Scientist: The target is a polymerase beta nucleotidyltransferase domain-containing protein from the Patescibacteria group: MLDEKTINEIKKIIFKYVDGQKDKVFIFGSRATGDGRKFSDVDIGIKSTRELKGEILINIKDACEESNIPYNIDIVDFSNVSKEFSNLALKKIIKLN

The starting antibody Fv is: VH: EVQLVQSGAEVKKPGASVKVSCKASGYTFTDHYMHWVRQAPGQGLEWMGRINPSSGNTNYAQKFQGRVTMTRDTSISTAYMELSRLRSDDTAVYYCARTRGTYWGQGTLVTVSS VL: QSVLTQPPSVSEAPRQRVTISCSGSSSNIERSWVHWYQQLPGKAPKLLIYYDDERQAGVSDRFSGSKSGTSASLAISGLQSEDEADYYCAAKDLSTGERVFGGGTKLTVL

The predicted pose of the binder on its target:
Amino acid sequence: MLDEKTINEIKKIIFKYVDGQKDKVFIFGSRATGDGRKFSDVDIGIKSTRELKGEILINIKDACEESNIPYNIDIVDFSNVSKEFSNLALKKIIKLN
Amino acid sequence: EVQLVQSGAEVKKPGASVKVSCKASGYTFTDHYMHWVRQAPGQGLEWMGRINPSSGNTNYAQKFQGRVTMTRDTSISTAYMELSRLRSDDTAVYYCARTRGTYWGQGTLVTVSS
Amino acid sequence: QSVLTQPPSVSEAPRQRVTISCSGSSSNIERSWVHWYQQLPGKAPKLLIYYDDERQAGVSDRFSGSKSGTSASLAISGLQSEDEADYYCAAKDLSTGERVFGGGTKLTVL
């Protein structure tokens, strides 16, 4: 389970690169369902009306890797995933905005 | 075009200090962390530390804690690494590298006394 | 005495496939992204693979990365003479907060 300080640090980094007013950002996968191991990756989904440039996603991952966040952060652009993947992943999420 | 251009080779005596510069161009200097990595002759790569150019905050490898200082001057987009109390096993090529090593400087040979 | 262990050398014939291993621990490879670098003689390192298995722009699809547990691998298919180089893996070690490199692997194409 992620503590609030870690979640706030993740939000601070992500919203430097994406628009908190237009883009939907959320935690999904094992961290959202409660099945995650103590040190498993944190899966972040971004759903935007535009296709995000790959540079943006890499810059977010780089910033997270350089931070004090003690987890690998994986970023998925939900405008670019299959409908089957999206339907499964969105069944349980933790909204970040 | 992103470039990292380092200062020239240096020859130092044991006990001295060296300060290597790394001038960045082709991107916004404060948007990306700068790492310093060294390589002794015939040896592998060794991470020394990194600096956030925006804040100046640093993280140093424990091996170099107390001897290394990483700084930057944002007005000229330049990062610096200073290593003090040099000894012969500090002879190495010193590299700056942006973030995860997407771009590397050309390297700076520092030779500590014969 | 690297935190990450690589074989010191590997060799294989042209057009064949080689793998270079990188062994670490639960505090680094298992929980942190692995990056791979190529260093040609006399040159600065060059990023090949980042975030375990992503190829850097301009890197041939003959190069691929993978990770299982505490071990990572770089695979090079269709070996060419220009692939002769030293190869390094790297990861963050979460117990220290430091980036760590493997000891490097010298690839020879016979």
């Amino acid at each position: 389970m992620l503590d609030e300080k870690t979640i706030n640090e993740i939000k601070k980094i992500i919203f430097k690169y994406v628009d908190g007013q237009k883009d939907k950002v959320f935690i999904f996968g094992s961290r959202a369902t409660g099945d995650g191991r103590k040190f498993s990756d944190v899966d972040i989904g971004i759903k935007s009306t535009r296709e995000l440039k790959g540079e943006i996603l890499i810059n977010i991952k780089d910033a997270c890797e350089e931070s004090n966040i003690p987890y690998n952060i994986d970023i998925v652009d939900f405008s670019n995933v299959s409908k089957e993947f999206s339907n499964l992943a969105l069944k349980k999420i933790i909204k970040l905005n | 075009e992103v470039q990292l251009v380092q200062s020239g080779a240096e020859v130092k005596k044991p006990g001295a200090s060296v300060k290597v510069s790394c001038k960045a161009s082709g991107y916004t200097f404060t948007d990306h962390y700068m790492h310093w990595v060294r390589q002794a002759p015939g040896q592998g790569l060794e991470w020394m530390g990194r600096i956030n150019p925006s804040s100046g905050n640093t993280n140093y490898a424990q091996k170099f804690q107390g001897r290394v200082t990483m700084t930057r001057d944002t007005s000229i987009s330049t990062a610096y690494m200073e290593l003090s109390r040099l000894r012969s096993d500090d002879t190495a090529v010193y590299y700056c590298a942006r973030t995860r090593g997407t771009y590397w400087g050309q390297g700076t040979l520092v030779t500590v006394s014969s | 005495q690297s935190v990450l262990t690589q074989p010191p050398s590997v060799s294989e014939a042209p057009r064949q496939r080689v793998t270079i291993s990188c062994s670490g621990s639960s505090s680094n490879i298992e929980r942190s992204w692995v990056h791979w670098y190529q260093q040609l003689p006399g040159k600065a390192p060059k990023l090949l693979i980042y975030y375990d298995d992503e190829r850097q722009a301009g890197v041939s699809d003959r190069f691929s990365g993978s990770k299982s547990g505490t071990s990572a691998s770089l695979a090079i298919s269709g070996l060419q003479s220009e692939d002769e180089a030293d190869y390094y893996c790297a990861a963050k070690d979460l117990s220290t907060g430091e980036r760590v490199f493997g000891g490097g692997t010298k690839l020879t194409v016979l």

Colleague: All structures and binding outcomes here are predicted by computation, and none is measured.

Scientist: Numbering each chain sequentially, what does VH Y33T + VL S32G do?

Colleague: VH Tyr33 rests against target Glu66, and VL Ser32 grazes target Asn72. The variant is predicted to bind better and becomes the running best. Both new residues keep those contacts, while VL Leu94 gains target Tyr71 and VL Arg99 loses its salt bridge to target Glu65. Smaller side chains may let the loops settle closer, but neither substitution can be credited alone.

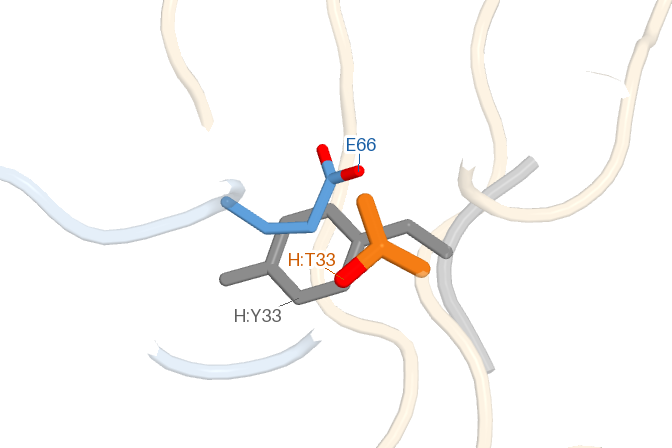
VH Y33T beside target Glu66, with the old side chain gray, the new one orange and the target blue. The close-ups each come from a single predicted structure, whose polar contacts are dashed; the description keeps to bonds found in a majority of the models.

Scientist: What about VH T99S + VL Y50R?

Colleague: VH Thr99 lightly brushes target Asp62 and Glu66, as VL Tyr50 does target Ile58. By the model, this variant is far less likely to bind. It has no reliable placement, so its contacts are unknown. Arginine may be a poor neighbor for the hydrophobic isoleucine.

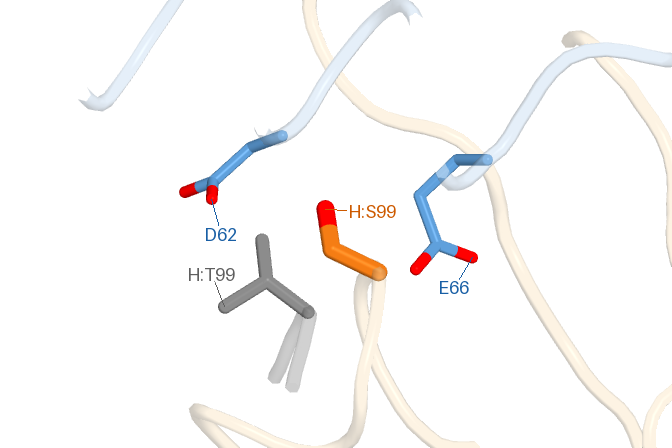
VH T99S with target Asp62 and Glu66.

Scientist: And VH D31G + VL G32S, which restores the serine?

Colleague: VH Asp31 only skims target Tyr17, and VL Gly32 skims target Asn72. Predicted binding is much worse, with no dependable pose. Such faint contacts don't explain that, though exchanging glycines could alter both loops' shapes.

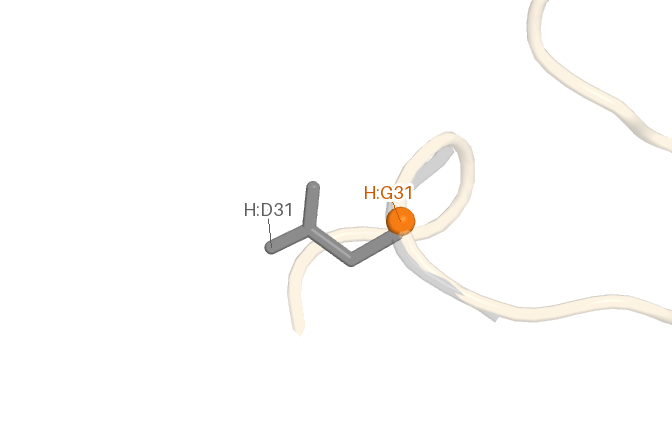
VH D31G overlaid on the earlier pose, with no target residue near enough to draw.

Scientist: In CDR-L3, how does VL K92F + L94W fare?

Colleague: VL Lys92 hydrogen-bonds to the backbone of target Glu65 and Ser67, while VL Leu94 lies against target Pro70 and Tyr71. The pair is predicted to destabilize the complex severely, leaving its arrangement uncertain. Phenylalanine cannot donate lysine's hydrogen bonds, a plausible cause, although the tryptophan may contribute.

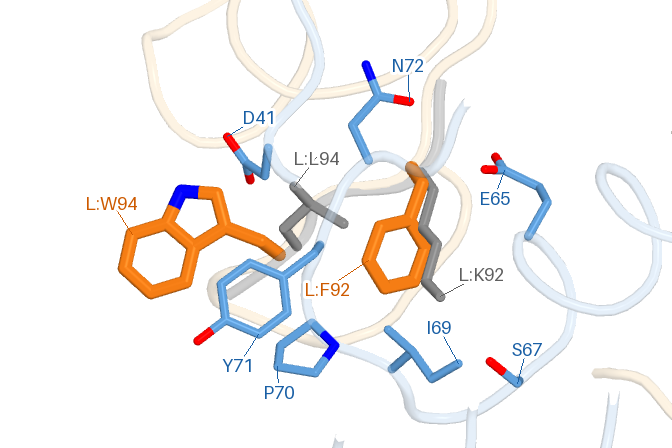
VL K92F + L94W overlaid on the earlier pose, near target Glu65, Ser67, Pro70 and Tyr71.

Scientist: What happens with VL R31K + Y51H?

Colleague: VL Arg31 uses its backbone to hydrogen-bond to target Asn72. VL Tyr51 leans on target Lys61 and hydrogen-bonds to its backbone, and to both the backbone and side chain of target Asp62. The variant is predicted to bind far worse and finds no convincing pose. Lysine keeps the charge and backbone, so I suspect the histidine, which may be too short for tyrosine's bonds.

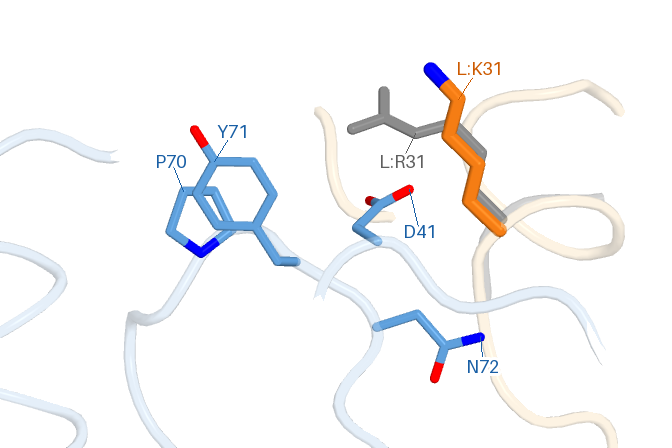
VL R31K overlaid on the earlier pose, near target Asp41, Pro70, Tyr71 and Asn72.

Scientist: How about VH R50K + VL G32W?

Colleague: VH Arg50 touches target Glu66 and hydrogen-bonds to its backbone, while VL Gly32 hardly reaches the target. Predicted binding is about the same, so the running best stays. The lysine keeps that bond and adds a salt bridge, and the tryptophan spreads over target Cys64, Glu65, Tyr71 and Asn72. However, VL Trp33 loses target Asp74 and VL Leu94 loses target Tyr71, so gains and losses may cancel.

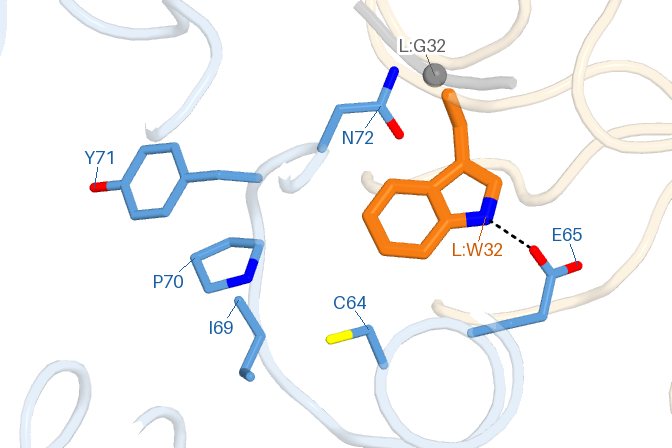
VL G32W with target Cys64, Glu65, Tyr71 and Asn72.

Scientist: What does VH H35Y + VL Y51E give?

Colleague: VH His35 hydrogen-bonds to target Glu66, and VL Tyr51 holds target Lys61 and Asp62. Binding becomes far less likely, by the model, and no pose is trustworthy. Glutamate would bring negative charge toward target Asp62 and Glu65, while the larger tyrosine could crowd target Glu66. Either might be enough.

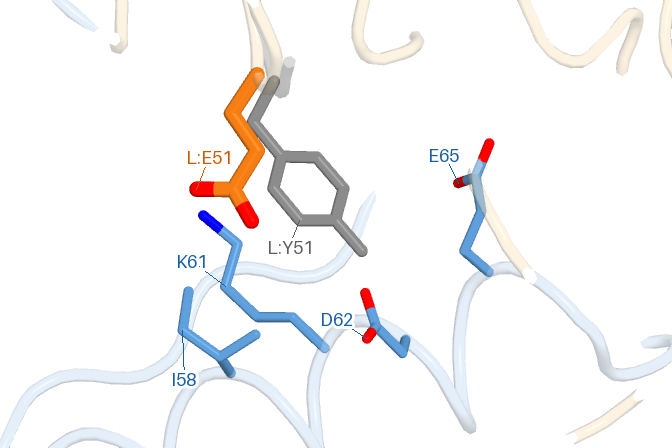
VL Y51E overlaid on the earlier pose, near target Ile58, Lys61, Asp62 and Glu65.

Scientist: And VH R50H + T99Y?

Colleague: VH Arg50 bonds to the target Glu66 backbone, and VH Thr99 just brushes target Asp62 and Glu66. This variant is predicted to bind worse. The tyrosine now presses against target Asp62, Glu65 and Glu66, but the histidine scarcely reaches that last residue, and VL Tyr51 loses its bond to the target Lys61 backbone. Added bulk seems not to replace a long, positive hydrogen-bond donor.

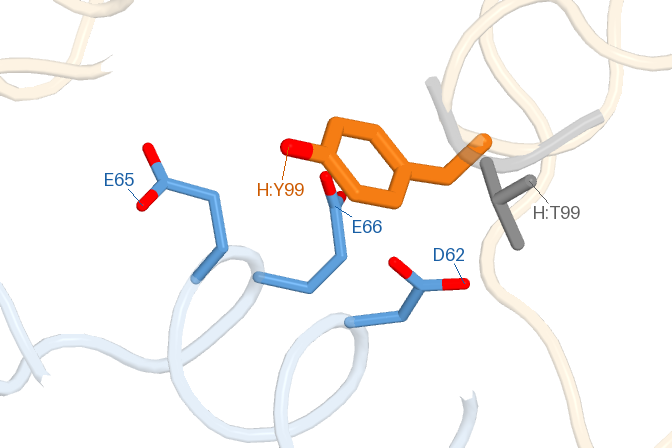
VH T99Y with target Asp62, Glu65 and Glu66.

Scientist: What comes of VH S54Y + VL G32S + VL W33F?

Colleague: VH Ser54 has no lasting target contact, and VL Gly32 has only a faint one. VL Trp33, a framework residue, covers target Lys61, Asn72 and Asp74 and hydrogen-bonds to the asparagine. The prediction is a strongly destabilized complex with no settled geometry. Phenylalanine lacks tryptophan's breadth and ring NH, but the restored serine also featured in an earlier loss, so the cause is unclear.

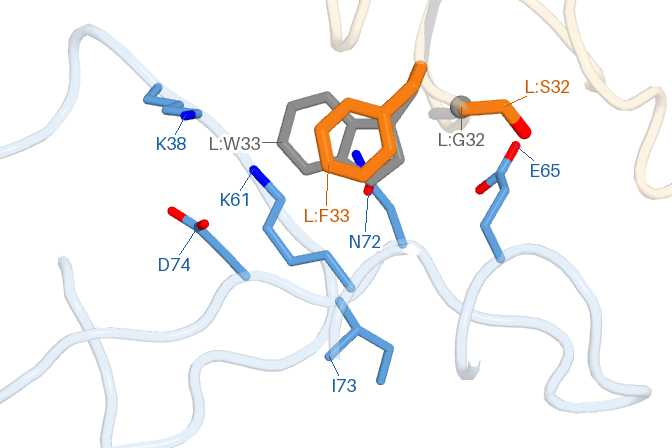
VL G32S + W33F overlaid on the earlier pose, near target Lys61, Asn72 and Asp74.

Scientist: What about VH T33Y + VL R31D?

Colleague: VH Thr33 sits against target Glu66, and the VL Arg31 backbone bonds to target Asn72. Much worse binding is predicted, without a credible pose. The starting design accommodates this tyrosine, which points toward the charge reversal, perhaps because target Asp41 is nearby.

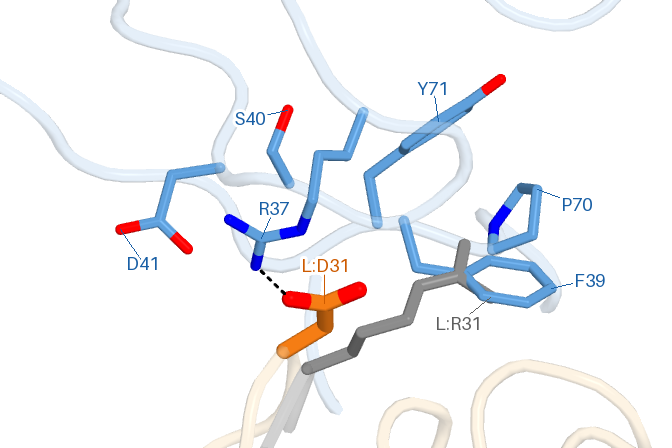
VL R31D with target Arg37, Phe39, Asp41 and Pro70.

Scientist: How does VL W33G + Y50L do?

Colleague: VL Trp33 spans target Lys61, Asn72 and Asp74, whereas VL Tyr50 only grazes target Ile58. The model makes binding far less likely and cannot place the antibody with confidence. Glycine removes the whole indole ring, which probably matters more than the leucine does.

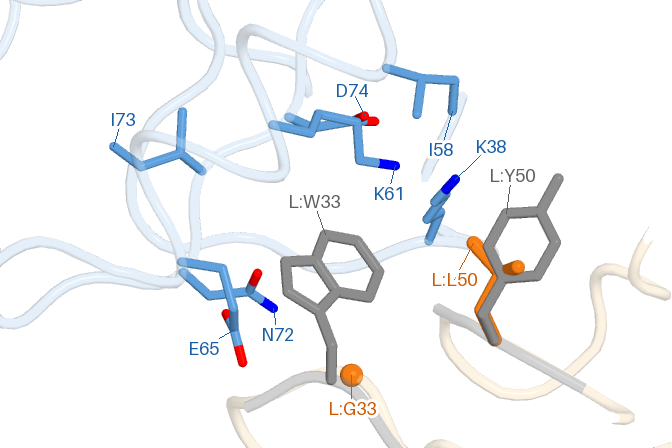
VL W33G + Y50L overlaid on the earlier pose, near target Ile58, Lys61, Asn72 and Asp74.

Scientist: And VL L94Y + G97L?

Colleague: VL Leu94 meets target Pro70 and Tyr71, and VL Gly97 makes no persistent contact. Together the substitutions are predicted to stabilize the complex, giving a new running best. The tyrosine keeps both contacts and adds a hydrogen bond to target Asn72, while the leucine reaches target Asn68 and Pro70. VL Tyr51 also picks up target Ile58. Fuller coverage of the target's proline-containing loop is the likely benefit.

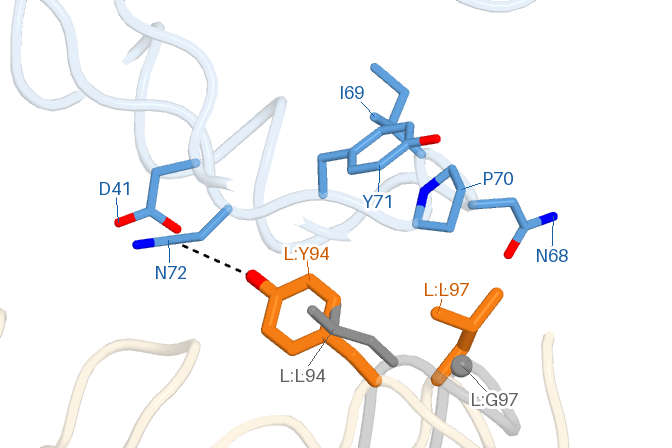
VL L94Y + G97L with target Asn68, Pro70, Tyr71 and Asn72.

Scientist: From there, what does VL R31Y + Y50F + Y94W do?

Colleague: VL Arg31 now also bonds to the target Pro70 backbone, VL Tyr50 skims target Ile58, and VL Tyr94 bonds to target Asn72. The variant is predicted to bind far worse. The new tyrosine touches target Ser40, the phenylalanine meets target Ile58, and the tryptophan still covers the loop. Yet the arginine's bond to the proline and the old tyrosine's bond both vanish, as does one from VH Asn59 to target Asn68. Ring contacts apparently don't compensate.

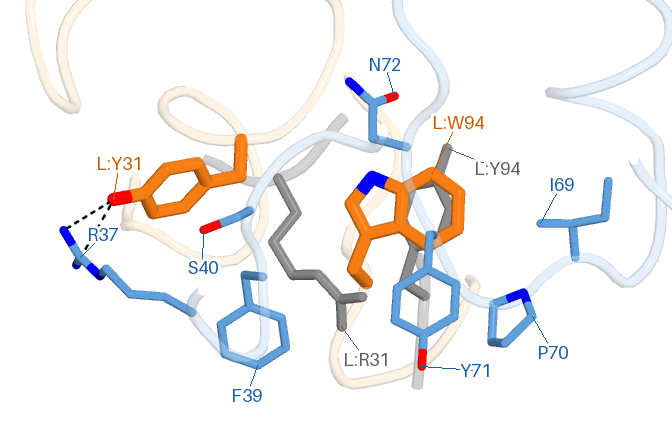
VL R31Y + Y94W with target Ser40, Pro70, Tyr71 and Asn72.

Scientist: What about VL R31K + R99G?

Colleague: VL Arg31 bonds to target Pro70 and Asn72, and VL Arg99 forms a salt bridge with target Glu66. Predicted binding is essentially unchanged, and the running best stands. The glycine gives up that bridge, while the lysine trades the proline bond for a bridge to target Asp41. Lysine is tolerated here, which strengthens my earlier suspicion of VL Y51H.

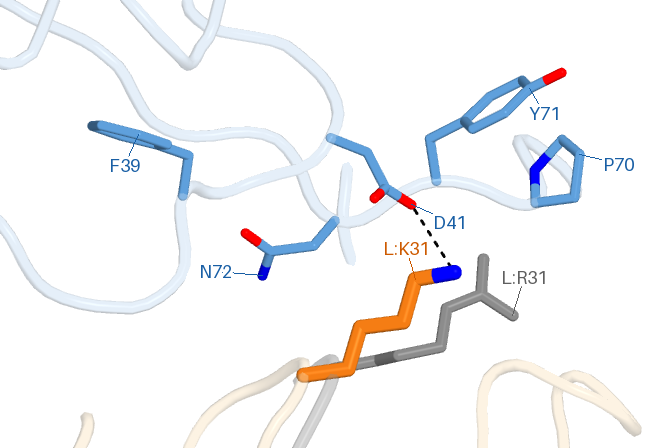
VL R31K with target Asp41, Pro70 and Asn72.

Scientist: How does VH H32K + VH M34I + VL E54Q fare?

Colleague: VH His32 just reaches target Asn59, and the other two have no regular target contact. By the model, this variant is more likely to bind, and it becomes the running best. The lysine hydrogen-bonds to target Asn59, the other two stay out of contact, and VL Arg99 loses its bridge to target Glu66. The new bond may help, as may a more positive charge facing an acidic surface, but no substitution is isolated.

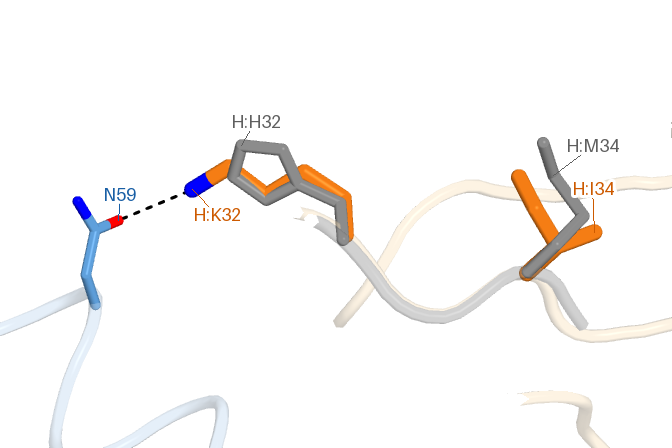
VH H32K + M34I with target Asn59.

Scientist: And VH N57D + VL E30V + VL D52N?

Colleague: None of the three original residues engages the target consistently. The predicted complex is about as stable as before, so the running best is kept. The replacements also stay out of contact, which probably explains the indifference.

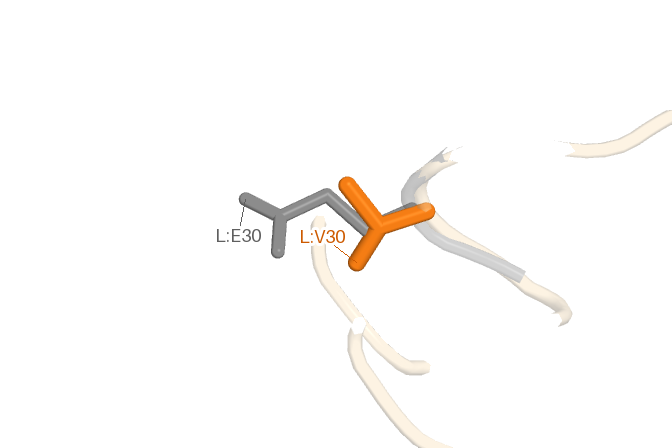
VL E30V, with no target residue near enough to draw.

Scientist: Which design is best overall?

Colleague: It carries VH H32K + Y33T + M34I and VL S32G + E54Q + L94Y + G97L. It is predicted to bind far better than the start, with moderate confidence in the interface. Its sequence is: VH: EVQLVQSGAEVKKPGASVKVSCKASGYTFTDKTIHWVRQAPGQGLEWMGRINPSSGNTNYAQKFQGRVTMTRDTSISTAYMELSRLRSDDTAVYYCARTRGTYWGQGTLVTVSS VL: QSVLTQPPSVSEAPRQRVTISCSGSSSNIERGWVHWYQQLPGKAPKLLIYYDDQRQAGVSDRFSGSKSGTSASLAISGLQSEDEADYYCAAKDYSTLERVFGGGTKLTVL

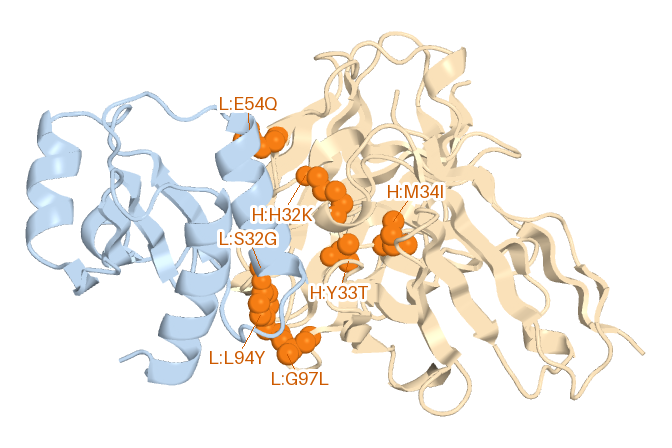
The final complex, with the target pale blue, the binder pale orange and side chains differing from the start as orange spheres.

Scientist: What does this target want from a binder?

Colleague: The predictions favor hydrogen-bond donors and positive charge along its acidic helix. VH Thr33, His35 and Arg50 surround target Glu66, VH Arg100 pairs with target Asp62, and VH Lys32 reaches target Asn59. VL Lys92 bonds to the backbone of target Glu65 and Ser67. Lysine appears acceptable at VH 50 and VL 31, and the VL Arg99 salt bridge seems dispensable.

They also favor aromatics that can hydrogen-bond: VL Tyr51 at target Lys61 and Asp62, VL Trp33 over target Lys61, Asn72 and Asp74, and VL Tyr94 on the loop around target Pro70, with VL Leu97 alongside. They argue against acidic residues at VL 31 or 51, shrinking VL Trp33, and trading hydrogen bonds for bulk. Because substitutions always come in groups, each single-position preference remains an inference.